# Substitutions in a minibinder against an ESAT-6-like protein

The target is an ESAT-6-like protein from an unclassified Paenibacillus.

Target sequence: MATSSEVYDAANQLDRIAGRLQQEADAFNRKRGSIVSAVKDLGDMSVDNDWSKAYSSMRSLVSELNKAVQNARRYGDQLLSQEQAQRRQRA

Starting binder sequence: MREIAAAFFRRQIRRPEAVVEELRDILDRVPPTDDDSFDDLKERIQELFDALRQAGDSLDRISEKA

Predicted complex (target, then binder):
């Protein structure tokens, strides 16, 4: 069984990587106009659609990651309460 | 699309891809819970890898036309 400390540490790691992915998603999306401009004279807009879908997938993953962080912190709270009750029983 | 421009846009795909690879490594070390959130998260990760691969394939097709 994991300790509350281990669960909080995991939640913090996930939170940091959610922030990094959000930053990369924003940077990725800002290049959409540049790629559309680079290919417009070729008449193929499939890359614009695929770029948009990838951006949407990044946003979806960040959203799910933020939920996972929140859920992990709630689980950590439950473990902490159990640990504190056990300490009182031993004392 | 010119070769140099294609390489630049491939890098834009690789950057978020690298972050998601780190996320997958972190998830392998996270203690298991009864929550379905890990399954949902893994599904979103696979969807993102698939979408990034599709964007890369589109760049390849356009580079062949240029």
């Amino acid at each position: 069984m994991a300790t509350s400390s281990e669960v909080y540490d995991a939640a913090n790691q996930l939170d940091r990587i959610a922030g990094r992915l959000q930053q990369e998603a924003d940077a990725f999306n800002r290049k959409r106009g540049s790629i559309v401009s680079a290919v417009k004279d070729l008449g193929d807009m499939s890359v614009d659609n695929d770029w948009s879908k990838a951006y949407s997938s990044m946003r979806s993953l960040v959203s799910e990651l933020n939920k996972a962080v929140q859920n992990a912190r709630r689980y950590g709270d439950q473990l902490l309460s159990q640990e504190q009750a056990q300490r009182r029983q031993r004392a | 699309m010119r070769e140099i421009a294609a390489a630049f846009f491939r890098r834009q795909i690789r950057r978020p891809e690298a972050v998601v690879e780190e996320l997958r490594d972190i998830l392998d070390r996270v203690p298991p819970t009864d929550d379905d959130s890990f399954d949902d998260l893994k599904e979103r990760i696979q969807e993102l890898f698939d979408a990034l691969r599709q964007a890369g394939d589109s760049l390849d097709r356009i580079s062949e036309k240029a």

All structures and binding outcomes here are computed predictions, not experimental measurements.

## Trial 1

The variant carrying F8->E and I13->M is predicted to bind the target worse than the starting design. In the binder's first helix, F8 lies against target K31, whereas the glutamate meets target I35. Binder I13 rests on target W51, but the methionine only grazes target F28. Lost nonpolar packing may explain the decline, and the starting design remains the current lead.

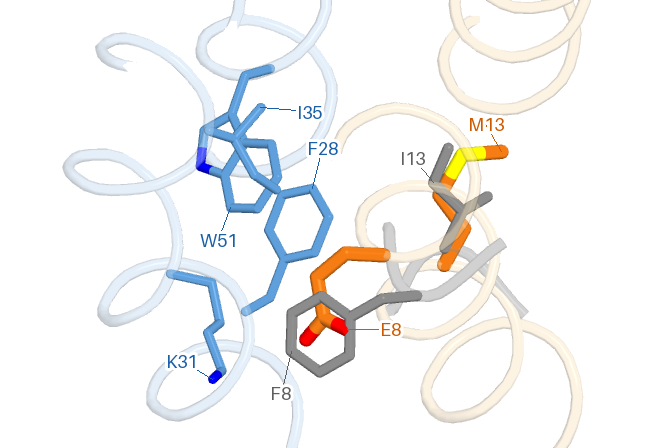
F8->E and I13->M near target F28, K31, I35 and W51, with old side chains gray, new ones orange and target residues blue. Here and below, any dashes link polar atoms that lie close in one sampled model; only those that persist from model to model count as bonds in the text.

## Trial 2

Given F8->L and L59->M, the expected binding is greatly diminished. Binder position 8 gives up target K31 for a marginal contact with I35. In the second helix, binder L59 sits against target I35 and V47, while methionine merely brushes V39 and V47. Both replacements are hydrophobic, which suggests that shape matters as well as nonpolar character.

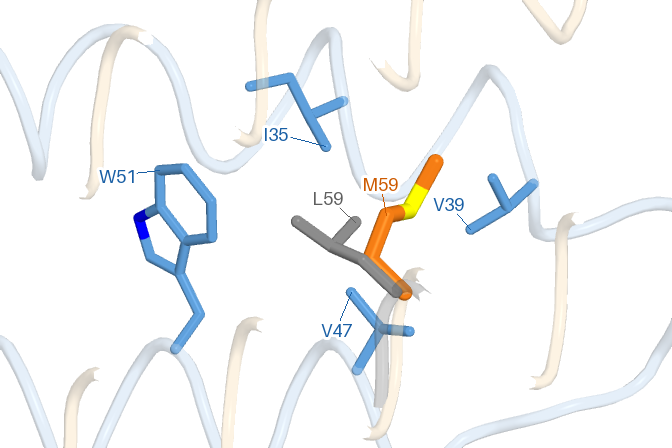
L59->M beside target I35, V39, V47 and W51.

## Trial 3

In the model, V20->A, L41->F and L59->E probably impair recognition of the target severely. The variant cannot be placed reliably, so only the old contacts offer clues. Alanine shortens a side chain that reaches target L21 and L61, phenylalanine adds bulk beside target E64 and L65, and glutamate brings charge to the nonpolar target I35 and V47. Any of these could contribute.

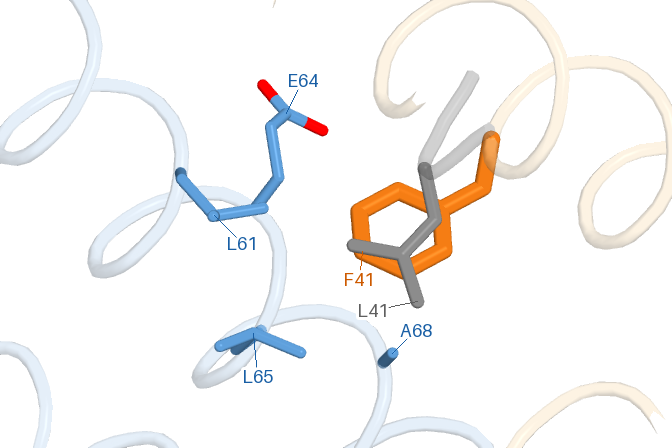
L41->F beside target L61, E64, L65 and A68.

## Trial 4

With R15->L and I26->M on the binder, predicted binding falls far below that of the current lead. No dependable bound structure emerges. Leucine cannot keep the salt bridge from binder R15 to target E24, and flexible methionine may fit target Q13, L14 and I17 less well than branched isoleucine does.

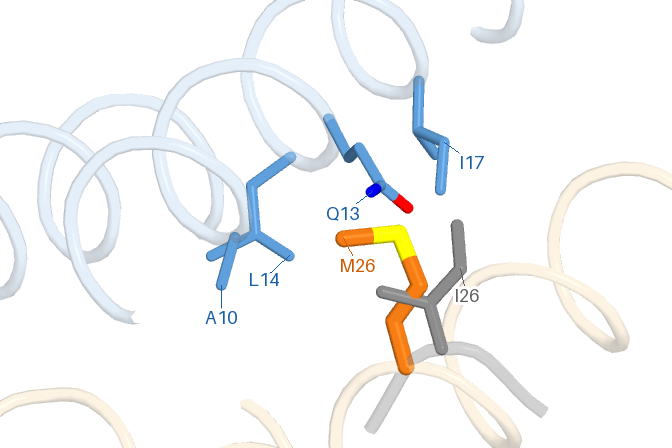
I26->M beside target A10, Q13, L14 and I17.

## Trial 5

For binding to the target, E17->R, V19->I and Q54->N together are predicted to be highly detrimental. Binder position 17 has no persistent contact in either form. Binder I19 retains target I17, R20 and L21 and adds E24, while the shorter N54 scarcely reaches target D50. Elsewhere, binder V20 and L52 lose target L21 and F28, respectively. These modest changes do not readily explain so large a decline.

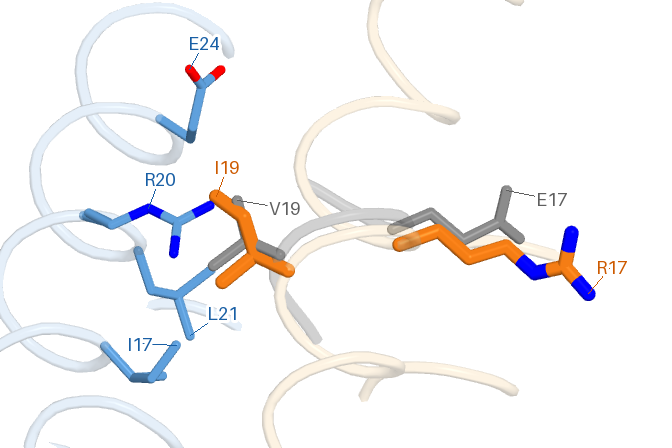
V19->I and E17->R, shown with target I17, R20, L21 and E24.

## Trial 6

The variant with F9->Q and S58->L is predicted to bind far worse, and its position on the target is uncertain. Glutamine removes the aromatic ring that lies against target S34, I35 and W51. Leucine removes the serine hydroxyl, and presumably the hydrogen bond to target D50. The two effects cannot be separated here.

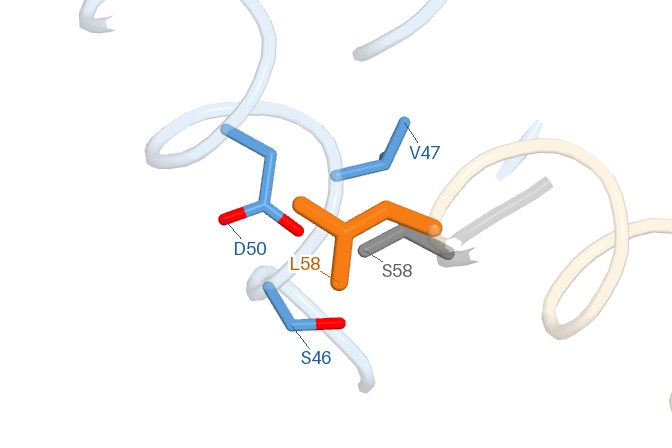
S58->L, superimposed on the current lead's pose, near target S46, V47 and D50.

## Trial 7

Given F8->I, R15->E and A55->K, the model expects much weaker binding and yields no trustworthy complex. Position 8 loses the ring that meets target K31, and glutamate at 15 would face the like charge of target E24. Binder A55 sits close against target D50, where lysine may be too large despite its complementary charge.

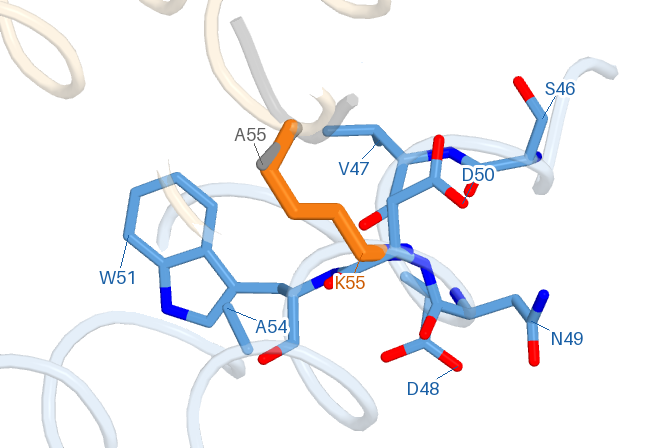
A55->K, superimposed on the current lead's pose, near target residues including V47, D50, W51 and A54.

## Trial 8

According to the model, E22->D, I26->L and Q54->N probably leave recognition of the target about intact. Aspartate keeps the salt bridge to target R20, though it no longer lies against I17. Leucine covers target Q13, L14 and I17 as isoleucine does, and asparagine only skims target D50. The substitutions are not carried forward. Since Q54->N is tolerated here, it seems an unlikely sole cause of the decline in trial 5.

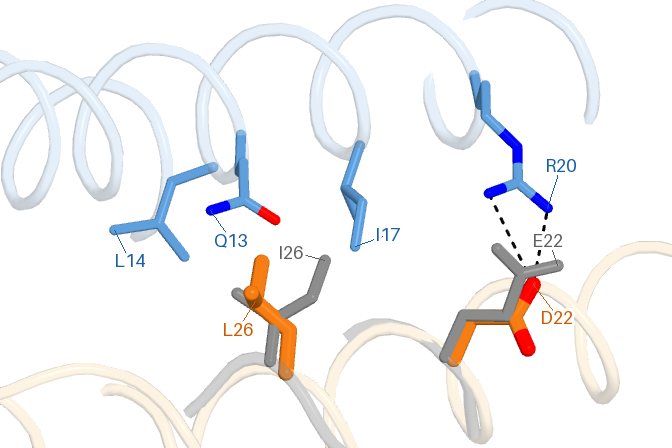
I26->L and E22->D beside target Q13, L14, I17 and R20.

## Trial 9

With I13->P, R15->E and V19->F, computed binding drops sharply relative to the current lead, and no clear binding arrangement is found. Proline may distort the first helix where it meets target W51. Glutamate again opposes target E24, and phenylalanine may crowd the space that valine occupies among target I17, R20 and L21.

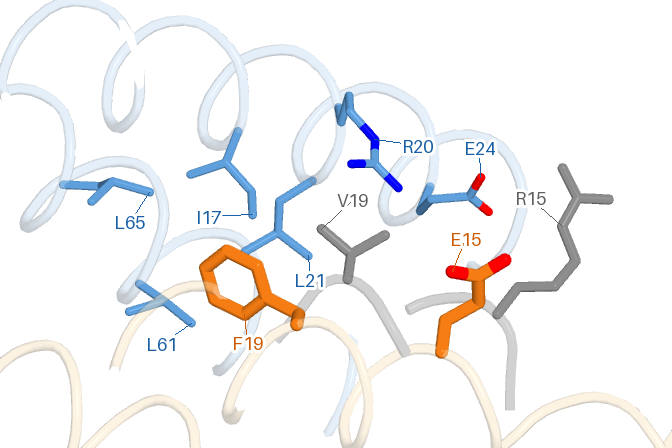
V19->F and R15->E, superimposed on the current lead's pose, near target residues including I17, R20, L21 and E24.

## Trial 10

The pair Q12->D and L23->R is strongly detrimental to predicted binding, and the new contacts cannot be assigned. Binder L23 normally nestles among target I17, L61 and L65, a hydrophobic patch where burying arginine is likely to be costly. Aspartate also shortens the side chain that reaches target K31 and W51.

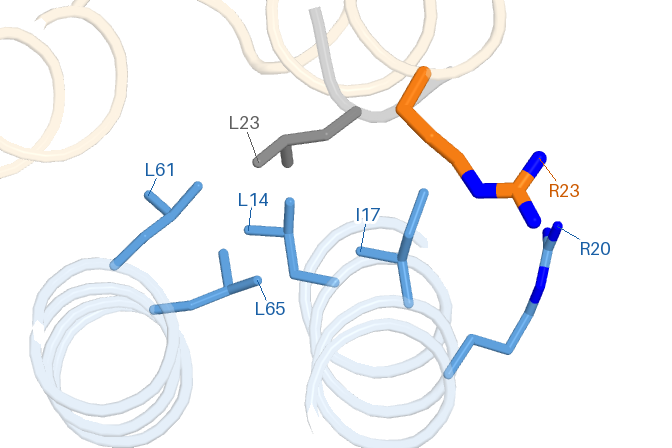
L23->R, superimposed on the current lead's pose, near target L14, I17, R20, L61 and L65.

## Trial 11

The variant combining Q12->G, I26->F and T33->M is predicted to bind the target better. Phenylalanine keeps target Q13, L14 and I17 and extends to A10. In the binder's loop, methionine retains target Y75 and also reaches V7 and A72. Glycine surrenders the packing against target K31 and W51, although binder A55 now meets W51.

The two larger hydrophobic side chains plausibly cover more nonpolar surface, but no substitution is tested alone. All three are carried forward in the new current lead.

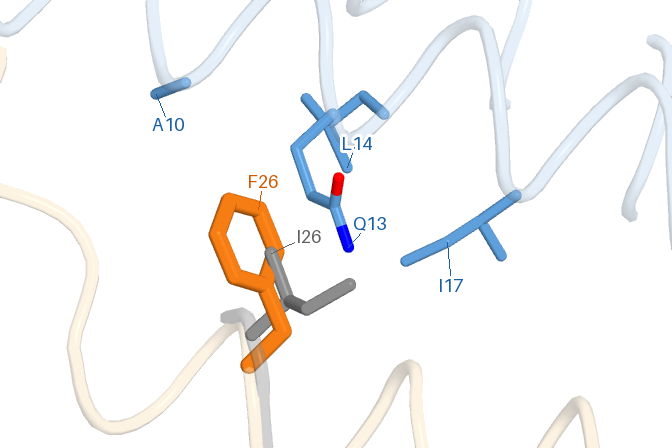
I26->F beside target A10, Q13, L14 and I17.

## Trial 12

Given E22->R, F26->L and P31->R, expected binding is greatly reduced, with no reliable placement of the binder. Arginine at 22 would turn the salt bridge with target R20 into a repulsion. Leucine, tolerated in place of isoleucine in trial 8, now removes the ring that reaches target A10. The loop also loses a rigid proline that rests on target A2 and E6.

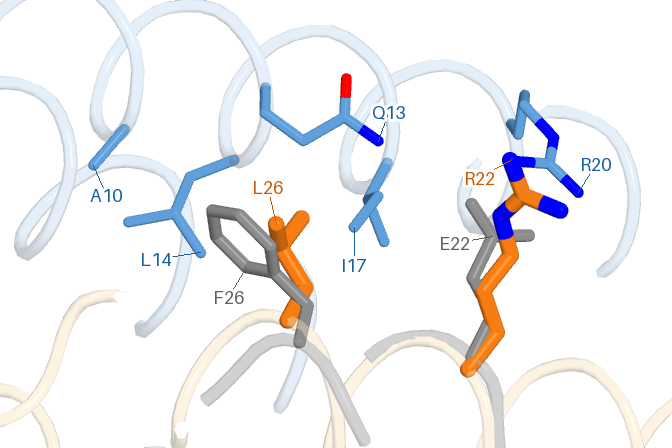
F26->L and E22->R, superimposed on the current lead's pose, near target A10, Q13, L14, I17 and R20.

## Trial 13

In the model, L23->S, A51->L and L52->F probably impair recognition severely. The bound geometry is unresolved. Small, polar serine would leave the patch of target I17, L61 and L65 poorly covered, while the larger residues at binder positions 51 and 52 may crowd target A54 and F28.

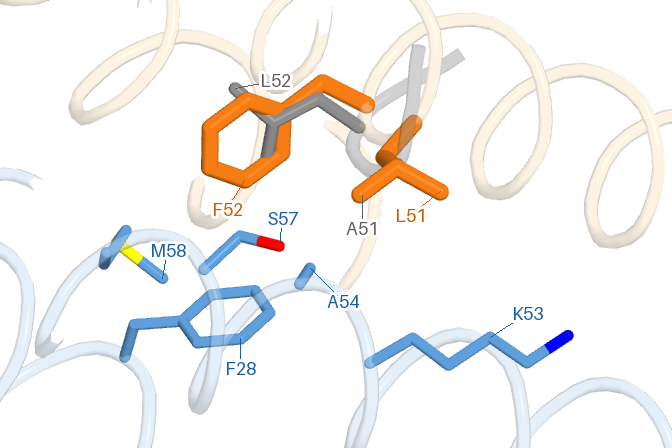
L52->F and A51->L beside target F28, K53, A54, S57 and M58.

## Trial 14

With R44->N and I62->L on the binder, predicted binding is far below that of the current lead. Binder R44 donates a hydrogen bond to target S60 and lies along L61 and E64, whereas asparagine loses the bond and hardly reaches the other two. Leucine at 62 keeps target V47 and exchanges D44 for V39. The binder also shifts, separating its M33 from target V7. Arginine's length may help to hold the helix in place.

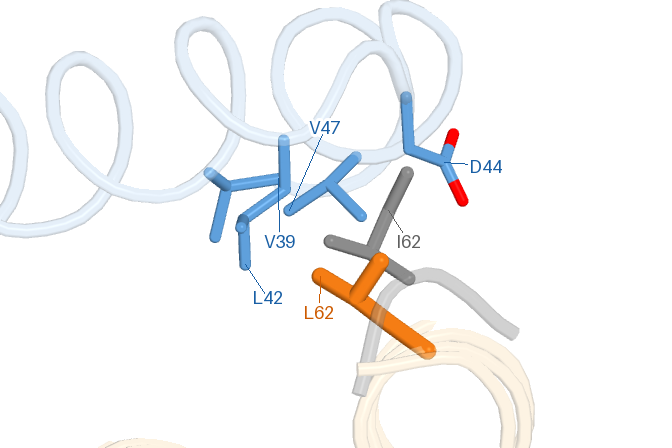
I62->L beside target V39, L42, D44 and V47.

## Trial 15

For target binding, P16->M, L48->N and A55->G are predicted to be very detrimental. Methionine adds target L21, A25 and F28 to proline's contacts with E24 and M58. Asparagine hydrogen-bonds to target S57 but puts a polar amide against M58 and L61. Glycine loses target W51, as does binder I13. Burying a polar group and loosening a helix with glycine may outweigh the added contacts.

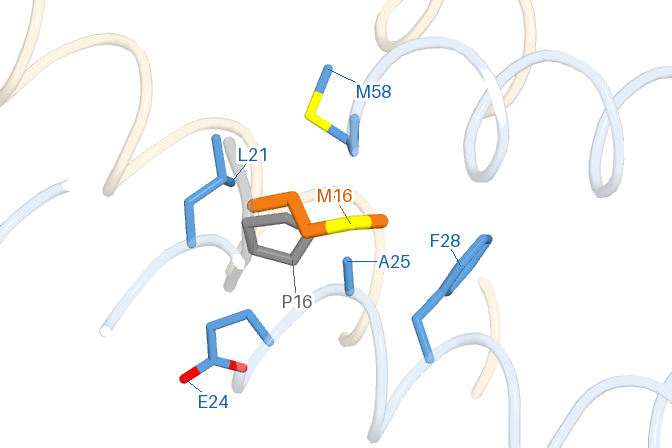
P16->M beside target L21, E24, A25, F28 and M58.

## Trial 16

The variant with F9->A, E22->D and I62->A is predicted to bind far worse. Alanine at 9 still meets target I35 and W51 but loses S34, and neighboring binder F8 loses target K31. Unlike in trial 8, aspartate fails to hold the salt bridge to target R20. Alanine at 62 contacts target V39 instead of D44 and V47. Losing the ring and the salt bridge together is a plausible cause.

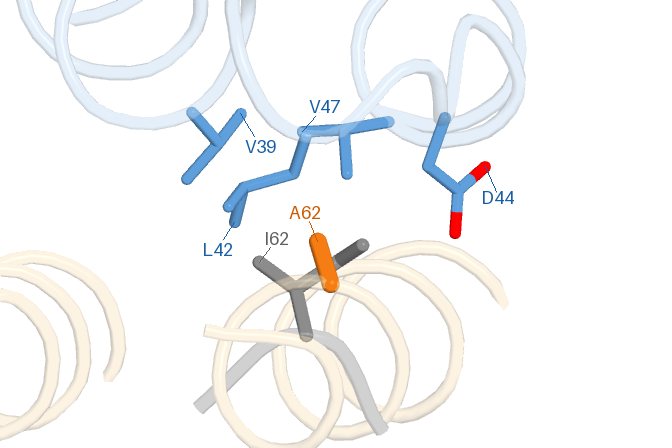
I62->A beside target V39, L42, D44 and V47.

## Trial 17

Given L27->K, A51->H and L52->V, the model expects much poorer binding. Lysine forfeits a faint contact with target L14, histidine trades packing against target A54 for a hydrogen bond to S57, and valine falls short of target F28. Binder F8 also loses target K31, and binder F9 loses target S34 and I35. The new hydrogen bond apparently cannot compensate.

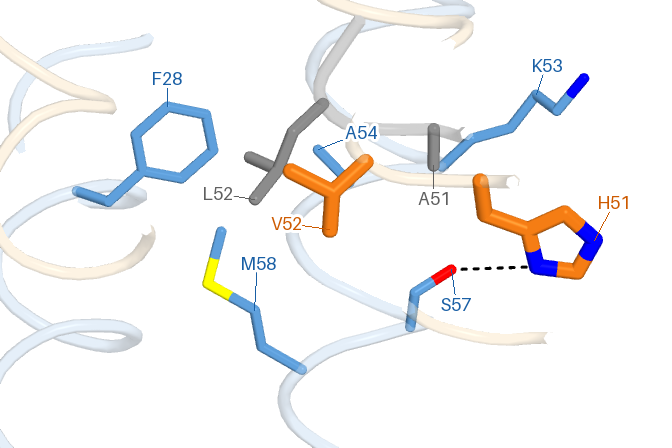
A51->H and L52->V beside target F28, K53, A54, S57 and M58.

## Trial 18

According to the model, L23->F, A51->S and L59->I probably weaken recognition greatly. The binder shifts, none of the new side chains holds a lasting contact, and binder R44 loses target S60 and L61. Phenylalanine may be too bulky for the site that leucine fills among target I17, L61 and L65, although the other substitutions could share responsibility.

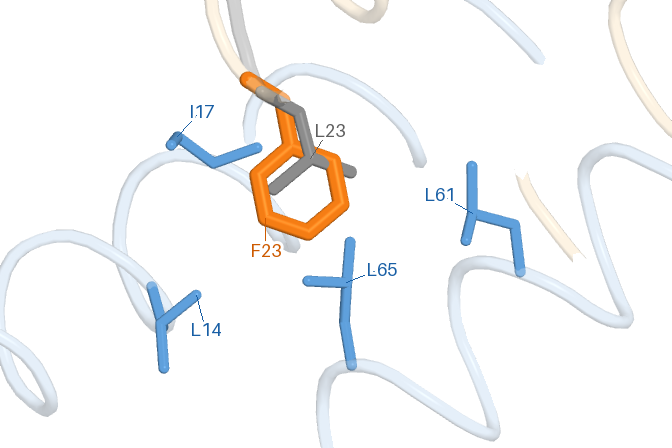
L23->F beside target L14, I17, L61 and L65.

## Trial 19

With Q54->M and I62->A, predicted binding rises above that of the current lead, and both substitutions are kept. Methionine touches target D50 more lightly than glutamine does. Alanine replaces packing against target D44 and V47 with glancing contacts to V39, L42 and V47. Farther away, binder F38 gains target A68, but the local contacts do not explain the improvement. Because I62->A also appears in trial 16, the decline there more likely reflects the accompanying substitutions.

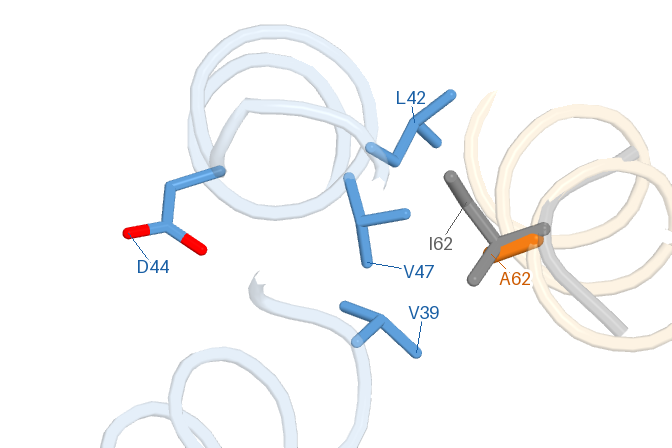
I62->A, shown with target V39, L42, D44 and V47.

## The final design and what the target favors

The best design comes from trial 19 and carries Q12->G, I26->F, T33->M, Q54->M and I62->A. It is predicted to bind far better than the starting design, with a confidently modelled interface.

Final binder sequence: MREIAAAFFRRGIRRPEAVVEELRDFLDRVPPMDDDSFDDLKERIQELFDALRMAGDSLDRASEKA

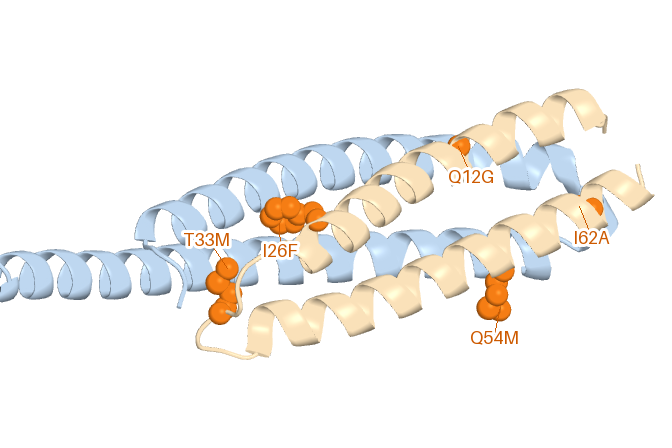
The final complex, with the target pale blue, the binder pale orange and side chains that differ from the start as orange spheres.

The predictions favor a long hydrophobic face spread across both binder helices and their connecting loop. Binder F8 and F9 cover the region around target K31 and I35, and binder I13 and A55 meet target W51. Leucines at binder positions 23, 41, 48 and 52 together cover target I17, F28, M58, L61 and L65. Larger nonpolar residues appear to suit binder positions 26 and 33, where phenylalanine and methionine reach target A10, V7 and A72, although their benefit is seen only jointly and with G12.

Polar contacts complete the favored interface: binder R15 pairs with target E24, binder E22 pairs with target R20, and binder R44 and S58 hydrogen-bond to target S60 and D50, respectively. Binder positions 12 and 62 can be small, and position 54 need not be polar.

The predictions disfavor variants that reverse the charges at binder positions 15 or 22, remove the rings at 8 or 9, put polar residues at 23, 48 or 59, enlarge L23 to an aromatic residue, or replace the alanines at 51 or 55. Each of these cautions is inferred from substitutions made in combination.